# Mutating a nanobody against a bS18 alanine N-acetyltransferase

The nanobody covered a mixed surface of helix, strands and loops, where exposed aromatic side chains lay among acidic and basic ones. That surface belonged to the [ribosomal protein bS18]-alanine N-acetyltransferase of an unclassified member of candidate division Zixibacteria.

Target sequence: MPDLVEKLTIKNMQPEDVDEVVAIEKQSFSDPWSKENFLAELDLPFSWVWVAKIKNQLTGYCCCWEIEGELQIANLAVHPKFRNQELGRKILQEILNRACQRKVKKVTLEVRESNQFGLKLYYAFGFTEIGRRKRYYQKPVEDGLILAKILE

Starting nanobody: QVQLVESGGGLAQAGGSLRLSCAASGRSLIAYPVAWFRQPPGKEREFVAAGSPGGVQIYYADSVKGRFTISRDNAKNTVYLQMNSLKPEDTAVYYCAAMRFRWSEGAEFYDYWGQGTQVTVSS

Predicted complex (target, then binder):
């Protein structure tokens, strides 16, 4: 397992990746994005749509929106069989590295308050809570936290 | 702050069409999910349609799917709702609203609202 993480490659999502992405999405979220949503993102000029692979196996993905010097992490997931903080950490680190290279000033995201794994990851990277929206998420209903990290 | 102003409402016959506009000022709408809500007479405000940042991911309430189309012109900082095959039950005050991050069907999550435009559909 540790040796496989060393071979992680992150690349642009392709249309042929989307069915596998949707399968992971459905296992990861109770309100998953659709296939049509992922396909639409592939052509947005401000959207970063990546997959993470180990030896051609899809292990994770993300979608981020870079608009006017700010980046929103709209979706970030790791395949259930590869969930540990190491793969999620590497994807998030790559997001933040690219954001710095592009001189992004602020990175934001929203997350279910019950998502302890995600919260631990984001706080370890220096995100802080800047807002809360009560009953924001559905299926089940729960609060959403808004997190941000200021760059430079 | 973004400020929203709806226009294009009015009287229509059943089966007719109207096009609503939501013009924004203060900031570009490209960074915001934008939604249309409506409030029928004597009823609670209800979700109609929404678009993600850039307007590519689009969602419709079941009651309007196939009849209404949301679109946007980012250069004009304006979002549109094309309403076709209008029915008397489409009679309502229509509002556009914007929030940051992801879209929602819940009106309570939208930070910015227009003042509304009346749509009346007669039999």
């Amino acid at each position: 397992m540790p040796d496989l993480v060393e071979k992680l490659t992150i690349k642009n999502m392709q249309p042929e990746d989307v069915d596998e992405v949707v399968a992971i999405e459905k296992q990861s979220f109770s309100d998953p994005w659709s296939k049509e949503n992922f396909l639409a993102e592939l052509d947005l000029p401000f959207s970063w749509v990546w997959v993470a692979k180990i030896k051609n196996q899809l292990t994770g993905y993300c979608c981020c929106w870079e608009i006017e010097g700010e980046l929103q992490i709209a979706n970030l997931a790791v395949h259930p069989k590869f969930r540990n903080q190491e793969l999620g950490r590497k994807i998030l680190q790559e997001i933040l590295n690219r954001a710095c290279q592009r001189k992004v000033k602020k990175v934001t995201l929203e997350v279910r308050e019950s998502n302890q794994f995600g919260l631990k990851l984001y706080y370890a990277f220096g995100f802080t809570e800047i807002g809360r929206r009560k009953r924001y998420y559905q299926k089940p209903v729960e609060d959403g936290l808004i997190l941000a990290k200021i760059l430079e | 702050q973004v400020q929203l102003v709806e226009s294009g409402g009015g009287l229509a016959q059943a089966g007719g069409s109207l096009r609503l506009s939501c013009a924004a000022s203060g900031r570009s709408l490209i960074a915001y999910p934008v939604a249309w809500f409506r409030q029928p007479p004597g009823k609670e405000r209800e979700f109609v349609a929404a678009g993600s940042p850039g307007g590519v991911q689009i969602y419709y309430a079941d009651s309007v799917k196939g009849r209404f189309t949301i679109s946007r012109d980012n250069a004009k900082n304006t979002v549109y709702l094309q309403m076709n095959s209008l029915k008397p039950e489409d009679t309502a005050v229509y509002y556009c609203a914007a929030m940051r991050f992801r879209w929602s069907e819940g009106a309570e999550f939208y930070d910015y609202w227009g003042q509304g435009t009346q749509v009346t559909v007669s039999s």

Residues were numbered sequentially along each chain, not by an antibody scheme. Initially, CDR1 rested on target Phe46 and Ile67, CDR2 covered Asn37, Ala40, Phe46 and Trp65, and CDR3 reached Glu70, Thr108, Glu110, Arg133 and Tyr136. All structures and binding outcomes here were computed, and none was measured.

## p.Ala31Gly/p.Gly106Arg/p.Phe109Asn

This variant was predicted to improve binding greatly and became the current lead. In CDR3, Asn109 gave up phenylalanine's contact with target Tyr136 but stayed against Arg133, adding a backbone hydrogen bond to it. Binder Arg106 settled against target Arg135 despite their like charges. In CDR1, Gly31 only grazed target Ile67, and binder Arg102 lost its salt bridge to target Glu110. The hydrogen bond may have helped, but no mutation was tested alone.

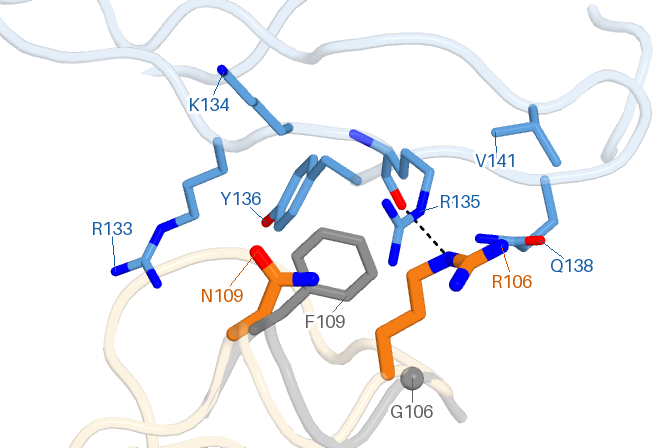
Binder p.Phe109Asn/p.Gly106Arg near target Arg133, Arg135 and Tyr136, with old side chains gray, new ones orange and target residues blue. Each close-up shows one of several predicted models, with close polar atoms joined by dashes; the description keeps to bonds found in a majority of the models.

## p.Ser52Asn/p.Val56Ala

A large predicted loss followed these CDR2 mutations. Binder Asn52 lost serine's faint contact with target Glu41. Binder Val56 had rested on target Ala40 and Leu44, whereas the shorter alanine merely brushed Ala40. Binder Gln57 also left target Trp33.

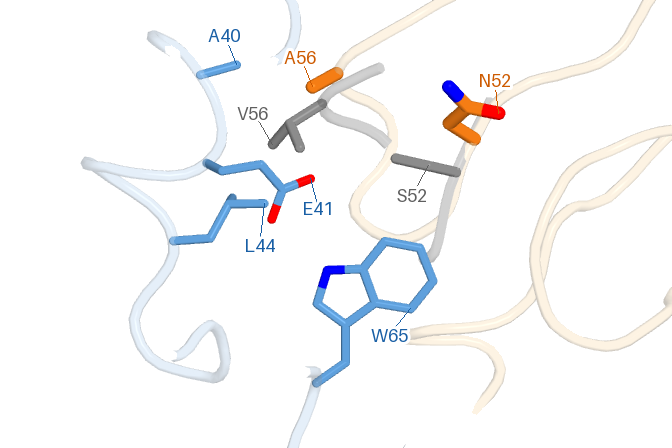
Binder p.Val56Ala/p.Ser52Asn with target Ala40, Glu41, Leu44 and Trp65.

## p.Gly54Val/p.Met99Ala/p.Arg100Leu

By the model, this variant was far less likely to bind. In the current lead, CDR2 Gly54 skimmed target Leu44 and Phe46, while CDR3 Met99 lay on target Tyr136 and binder Arg100 paired with target Glu70. Leucine could not supply that charge, but the variant could not be placed reliably, leaving its contacts unknown.

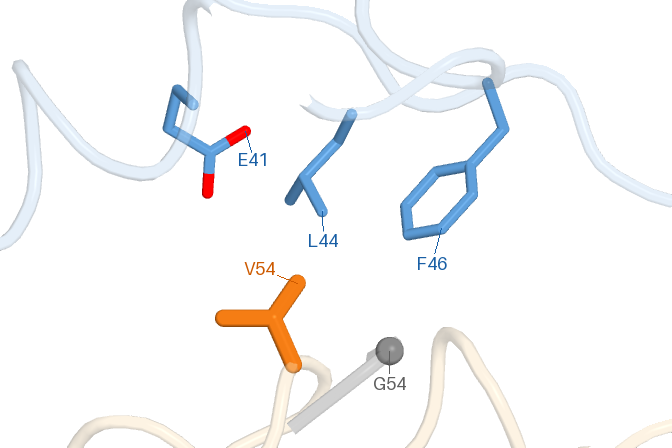
Binder p.Gly54Val with target Glu41, Leu44 and Phe46.

## p.Met99Ala

Alone, p.Met99Ala was predicted to impair binding severely. Alanine no longer reached target Tyr136, and binder Arg100 and Arg102 lost salt bridges to target Glu70 and Asp31, respectively, although binder Phe101 gained contact with target Arg133. A larger hydrophobic residue here probably helped position CDR3.

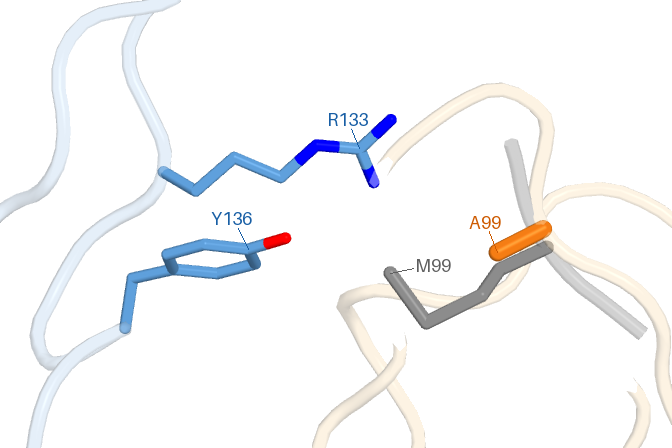
Binder p.Met99Ala beside target Arg133 and Tyr136.

## p.Pro53Arg/p.Ser104Ile

The pair made a much poorer predicted binder. CDR2 Arg53 kept proline's contacts with target Phe46 and Trp65 and hydrogen-bonded to Gln72, while CDR3 Ile104 pressed closer to target Tyr136. However, binder Gln57 lost target Trp33 and its hydrogen bond to Glu41, and binder Phe101 left target Thr108. Those disruptions may have outweighed the local additions.

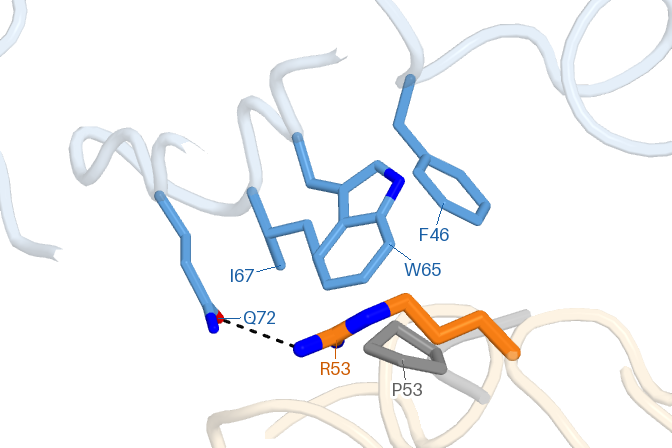
Binder p.Pro53Arg among target Phe46, Trp65, Ile67 and Gln72.

## p.Ser28Tyr

This CDR1 mutation brought a predicted loss. Serine and tyrosine both only grazed target Glu68, so the contacts offered no explanation.

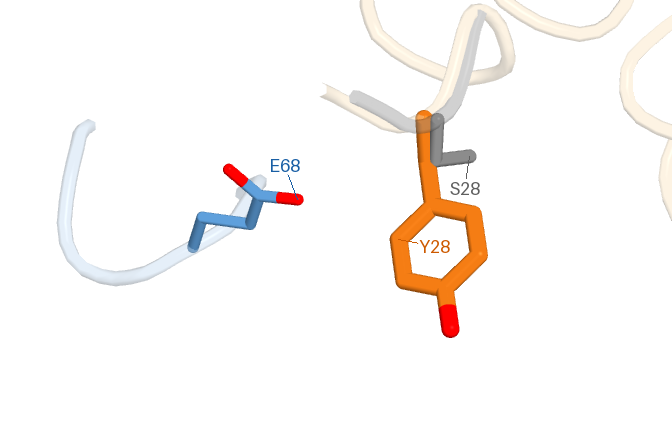
Binder p.Ser28Tyr near target Glu68.

## p.Gly54Val/p.Val56Phe/p.Gln57Arg

Together, these CDR2 mutations were predicted to impair binding. Binder Val54 nestled against target Leu44, Phe46 and Trp65, but binder Phe56 found no stable partner. Binder Arg57 traded glutamine's hydrogen bonds to target Asn37 and Glu41 for a salt bridge to Asp31 and a hydrogen bond to its backbone. The new contacts apparently did not compensate.

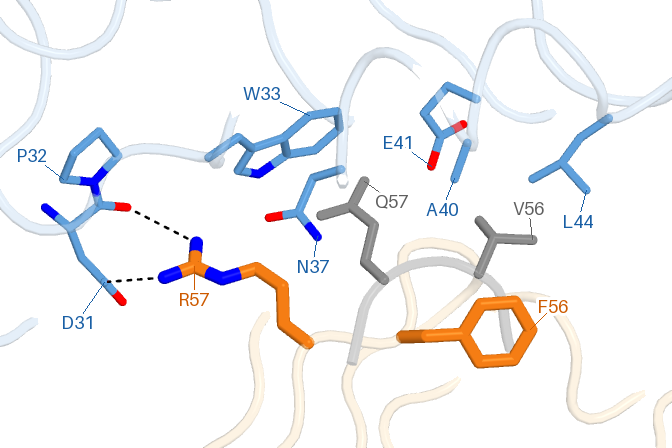
Binder p.Gln57Arg/p.Val56Phe with target Asp31, Trp33, Asn37 and Glu41.

## p.Arg100Ile/p.Phe101Met

The model rated this CDR3 variant less likely to bind. Binder Ile100 made only glancing contacts in place of the salt bridge to target Glu70. At binder position 101, methionine kept target Glu110 but exchanged Thr108 and Ile146 for Trp65, Gln72, Ile73 and Leu109. The missing charge was a plausible cause, though not isolated.

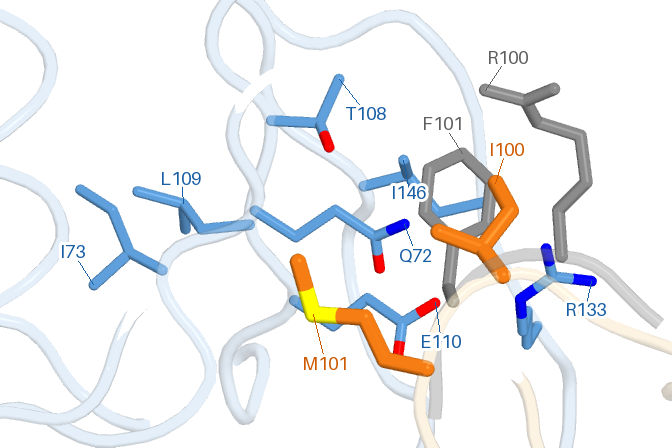
Binder p.Phe101Met/p.Arg100Ile near target Gln72, Thr108, Glu110 and Ile146.

## p.Val56Ile/p.Ile58Leu

These conservative CDR2 mutations yielded a poorer predicted binder. Binder Ile56 covered target Ala40 and Leu44 as valine had, and binder Leu58 lost only a marginal contact with target Asn37. Such small differences left the outcome unexplained.

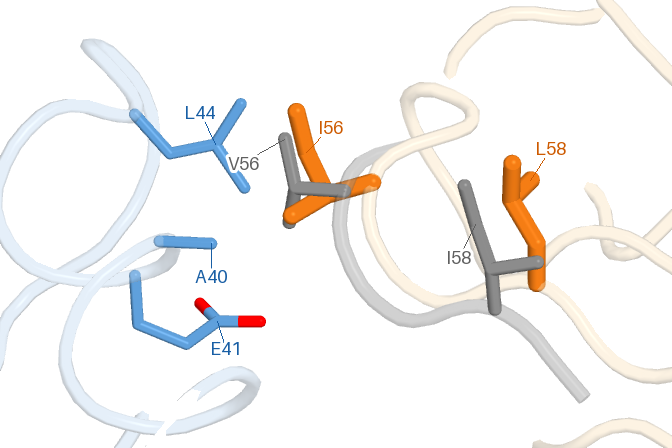
Binder p.Val56Ile/p.Ile58Leu with target Ala40, Glu41 and Leu44.

## p.Val56Phe

By itself, p.Val56Phe gave a predicted loss. The ring still lay on target Ala40 and Leu44, but neighbouring binder Gln57 lost its hydrogen bond to target Glu41. Extra bulk may have shifted CDR2 against the helix.

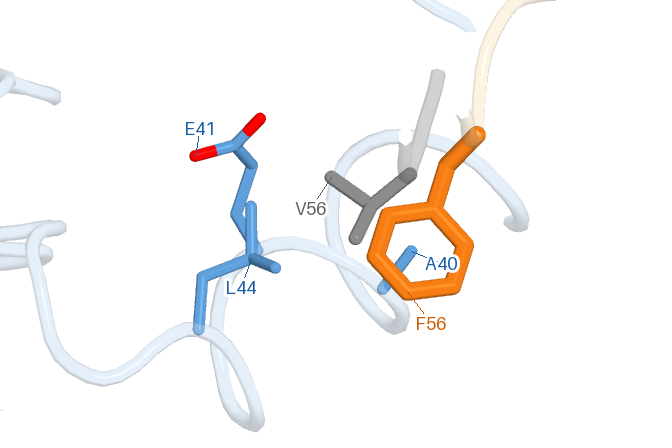
Binder p.Val56Phe beside target Ala40, Glu41 and Leu44.

## p.Gly54Phe/p.Gln57Lys/p.Asn109Phe

This combination was predicted to impair binding greatly. Binder Phe54 gained packing against target Leu44, Phe46 and Trp65, but binder Lys57 kept neither of glutamine's hydrogen bonds. Restoring binder Phe109 recovered contact with target Tyr136 while forfeiting the backbone hydrogen bond to Arg133, and binder Arg102 came off target Tyr136. Aromatic packing seemed a poor substitute for the polar contacts.

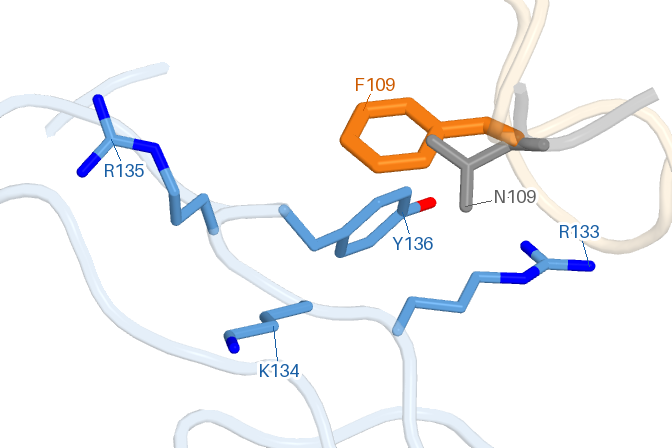
Binder p.Asn109Phe along target Arg133 to Tyr136.

## p.Val56Ile/p.Gln57Lys/p.Glu108Gln

The result was a large predicted loss. The mutations altered two CDR2 residues facing the target helix and neutralized CDR3 Glu108, which had lain loosely beside target Lys134 and Arg135. No dependable complex emerged to show what replaced those contacts.

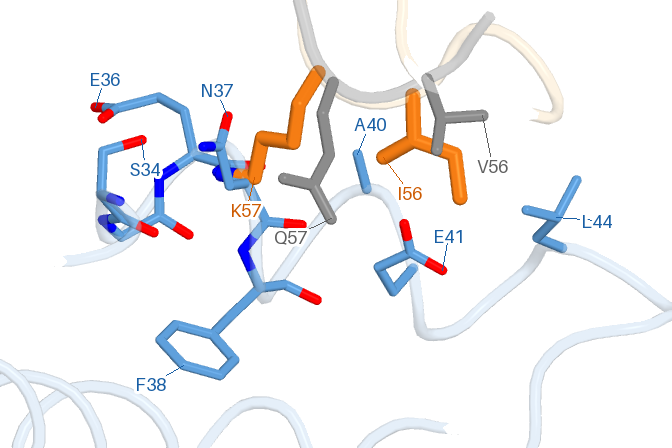
Binder p.Gln57Lys/p.Val56Ile, laid onto the earlier design's pose, with target Asn37, Ala40, Glu41 and Leu44.

## p.Gly31Phe/p.Pro53Phe/p.Arg100Asn

Binding became far less likely, by the model. Binder Gly31 had grazed target Ile67 and Gln72, binder Pro53 had sat on target Phe46 and Trp65, and binder Arg100 had paired with target Glu70. Crowding or lost charge could have mattered, but the variant's placement was too uncertain to tell.

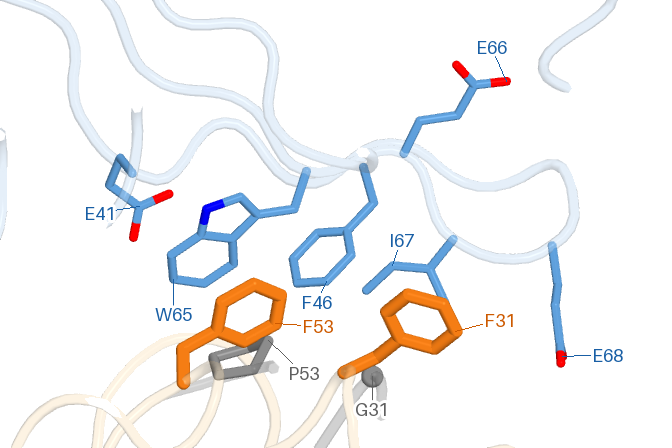
Binder p.Pro53Phe/p.Gly31Phe with target Phe46, Trp65 and Ile67.

## p.Met99Ile

This CDR3 mutation produced a predicted gain and was carried into the current lead. Packing moved from target Tyr136 to Arg133. Methionine had also reached Arg133 in several poorer variants, so that contact alone seemed insufficient. Branched and less flexible, isoleucine perhaps steadied the loop while keeping the bulk that alanine lacked.

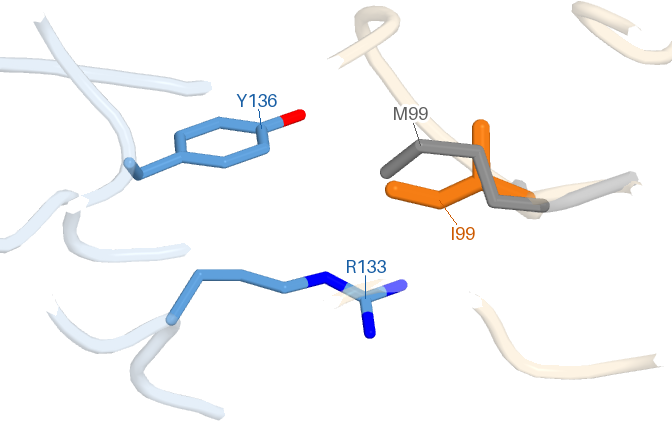
Binder p.Met99Ile beside target Arg133 and Tyr136.

## p.Pro33Ala/p.Val56Gly

The variant was a better predicted binder, and both mutations were kept. CDR1 Ala33, like proline, made no lasting target contact, while CDR2 Gly56 only brushed target Ala40 and Leu44. Elsewhere, binder Arg100 added a salt bridge to target Glu68, and binder Phe101 moved from target Thr108, Glu110 and Ile146 onto Trp65 and Ile67. The benefit may have come indirectly through loop rearrangement, and neither mutation could be credited alone.

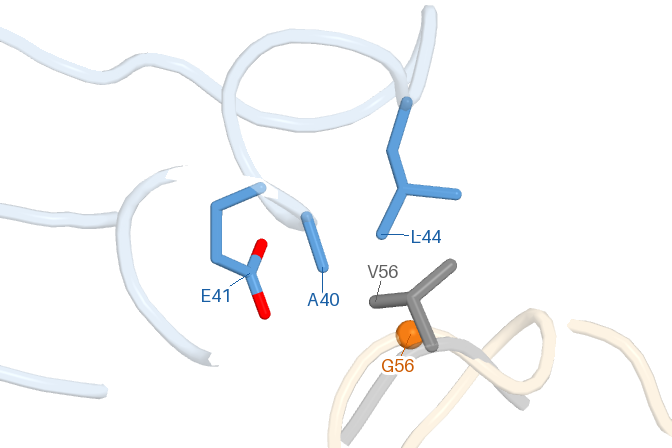
Binder p.Val56Gly with target Ala40, Glu41 and Leu44.

## The final design

The best design carried p.Ala31Gly/p.Pro33Ala/p.Val56Gly/p.Met99Ile/p.Gly106Arg/p.Phe109Asn. It was a far better predicted binder than the start, with a confidently modelled interface.

Final sequence: QVQLVESGGGLAQAGGSLRLSCAASGRSLIGYAVAWFRQPPGKEREFVAAGSPGGGQIYYADSVKGRFTISRDNAKNTVYLQMNSLKPEDTAVYYCAAIRFRWSERAENYDYWGQGTQVTVSS

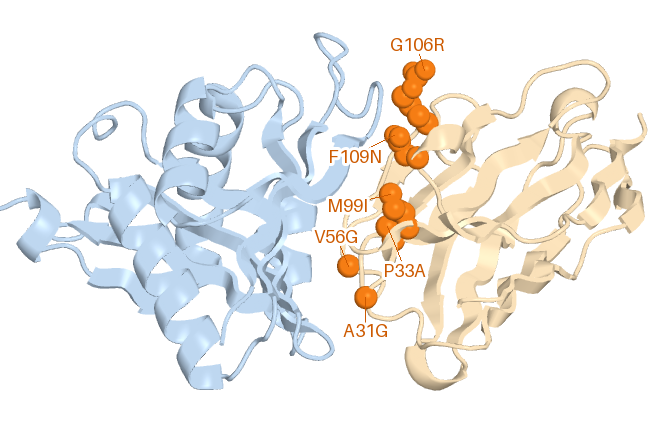
The final complex, with the target pale blue, the binder pale orange and side chains that differ from the start as orange spheres.

## What the predictions favored

In CDR3, the predictions favored a branched hydrophobic residue at 99, against target Arg133. The best design also had positive Arg100 facing target Glu68 and Glu70, aromatic Phe101 on target Trp65 and Ile67, acidic Glu108 paired with target Arg135, and polar Asn109 hydrogen-bonded to target Arg133 and Lys134. In CDR2, compact Pro53 covered target Phe46 and Trp65, while Gln57 offered hydrogen bonds to target Asn37 and Glu41.

Single mutations argued against alanine at binder position 99, phenylalanine at 56 and tyrosine at 28. Every variant replacing binder Pro53, Gly54, Gln57 or Arg100 was also a predicted loss, though always alongside other mutations. Overall, the predictions favored preserving the polar contacts and keeping binder positions 54 and 56 small over adding hydrophobic bulk.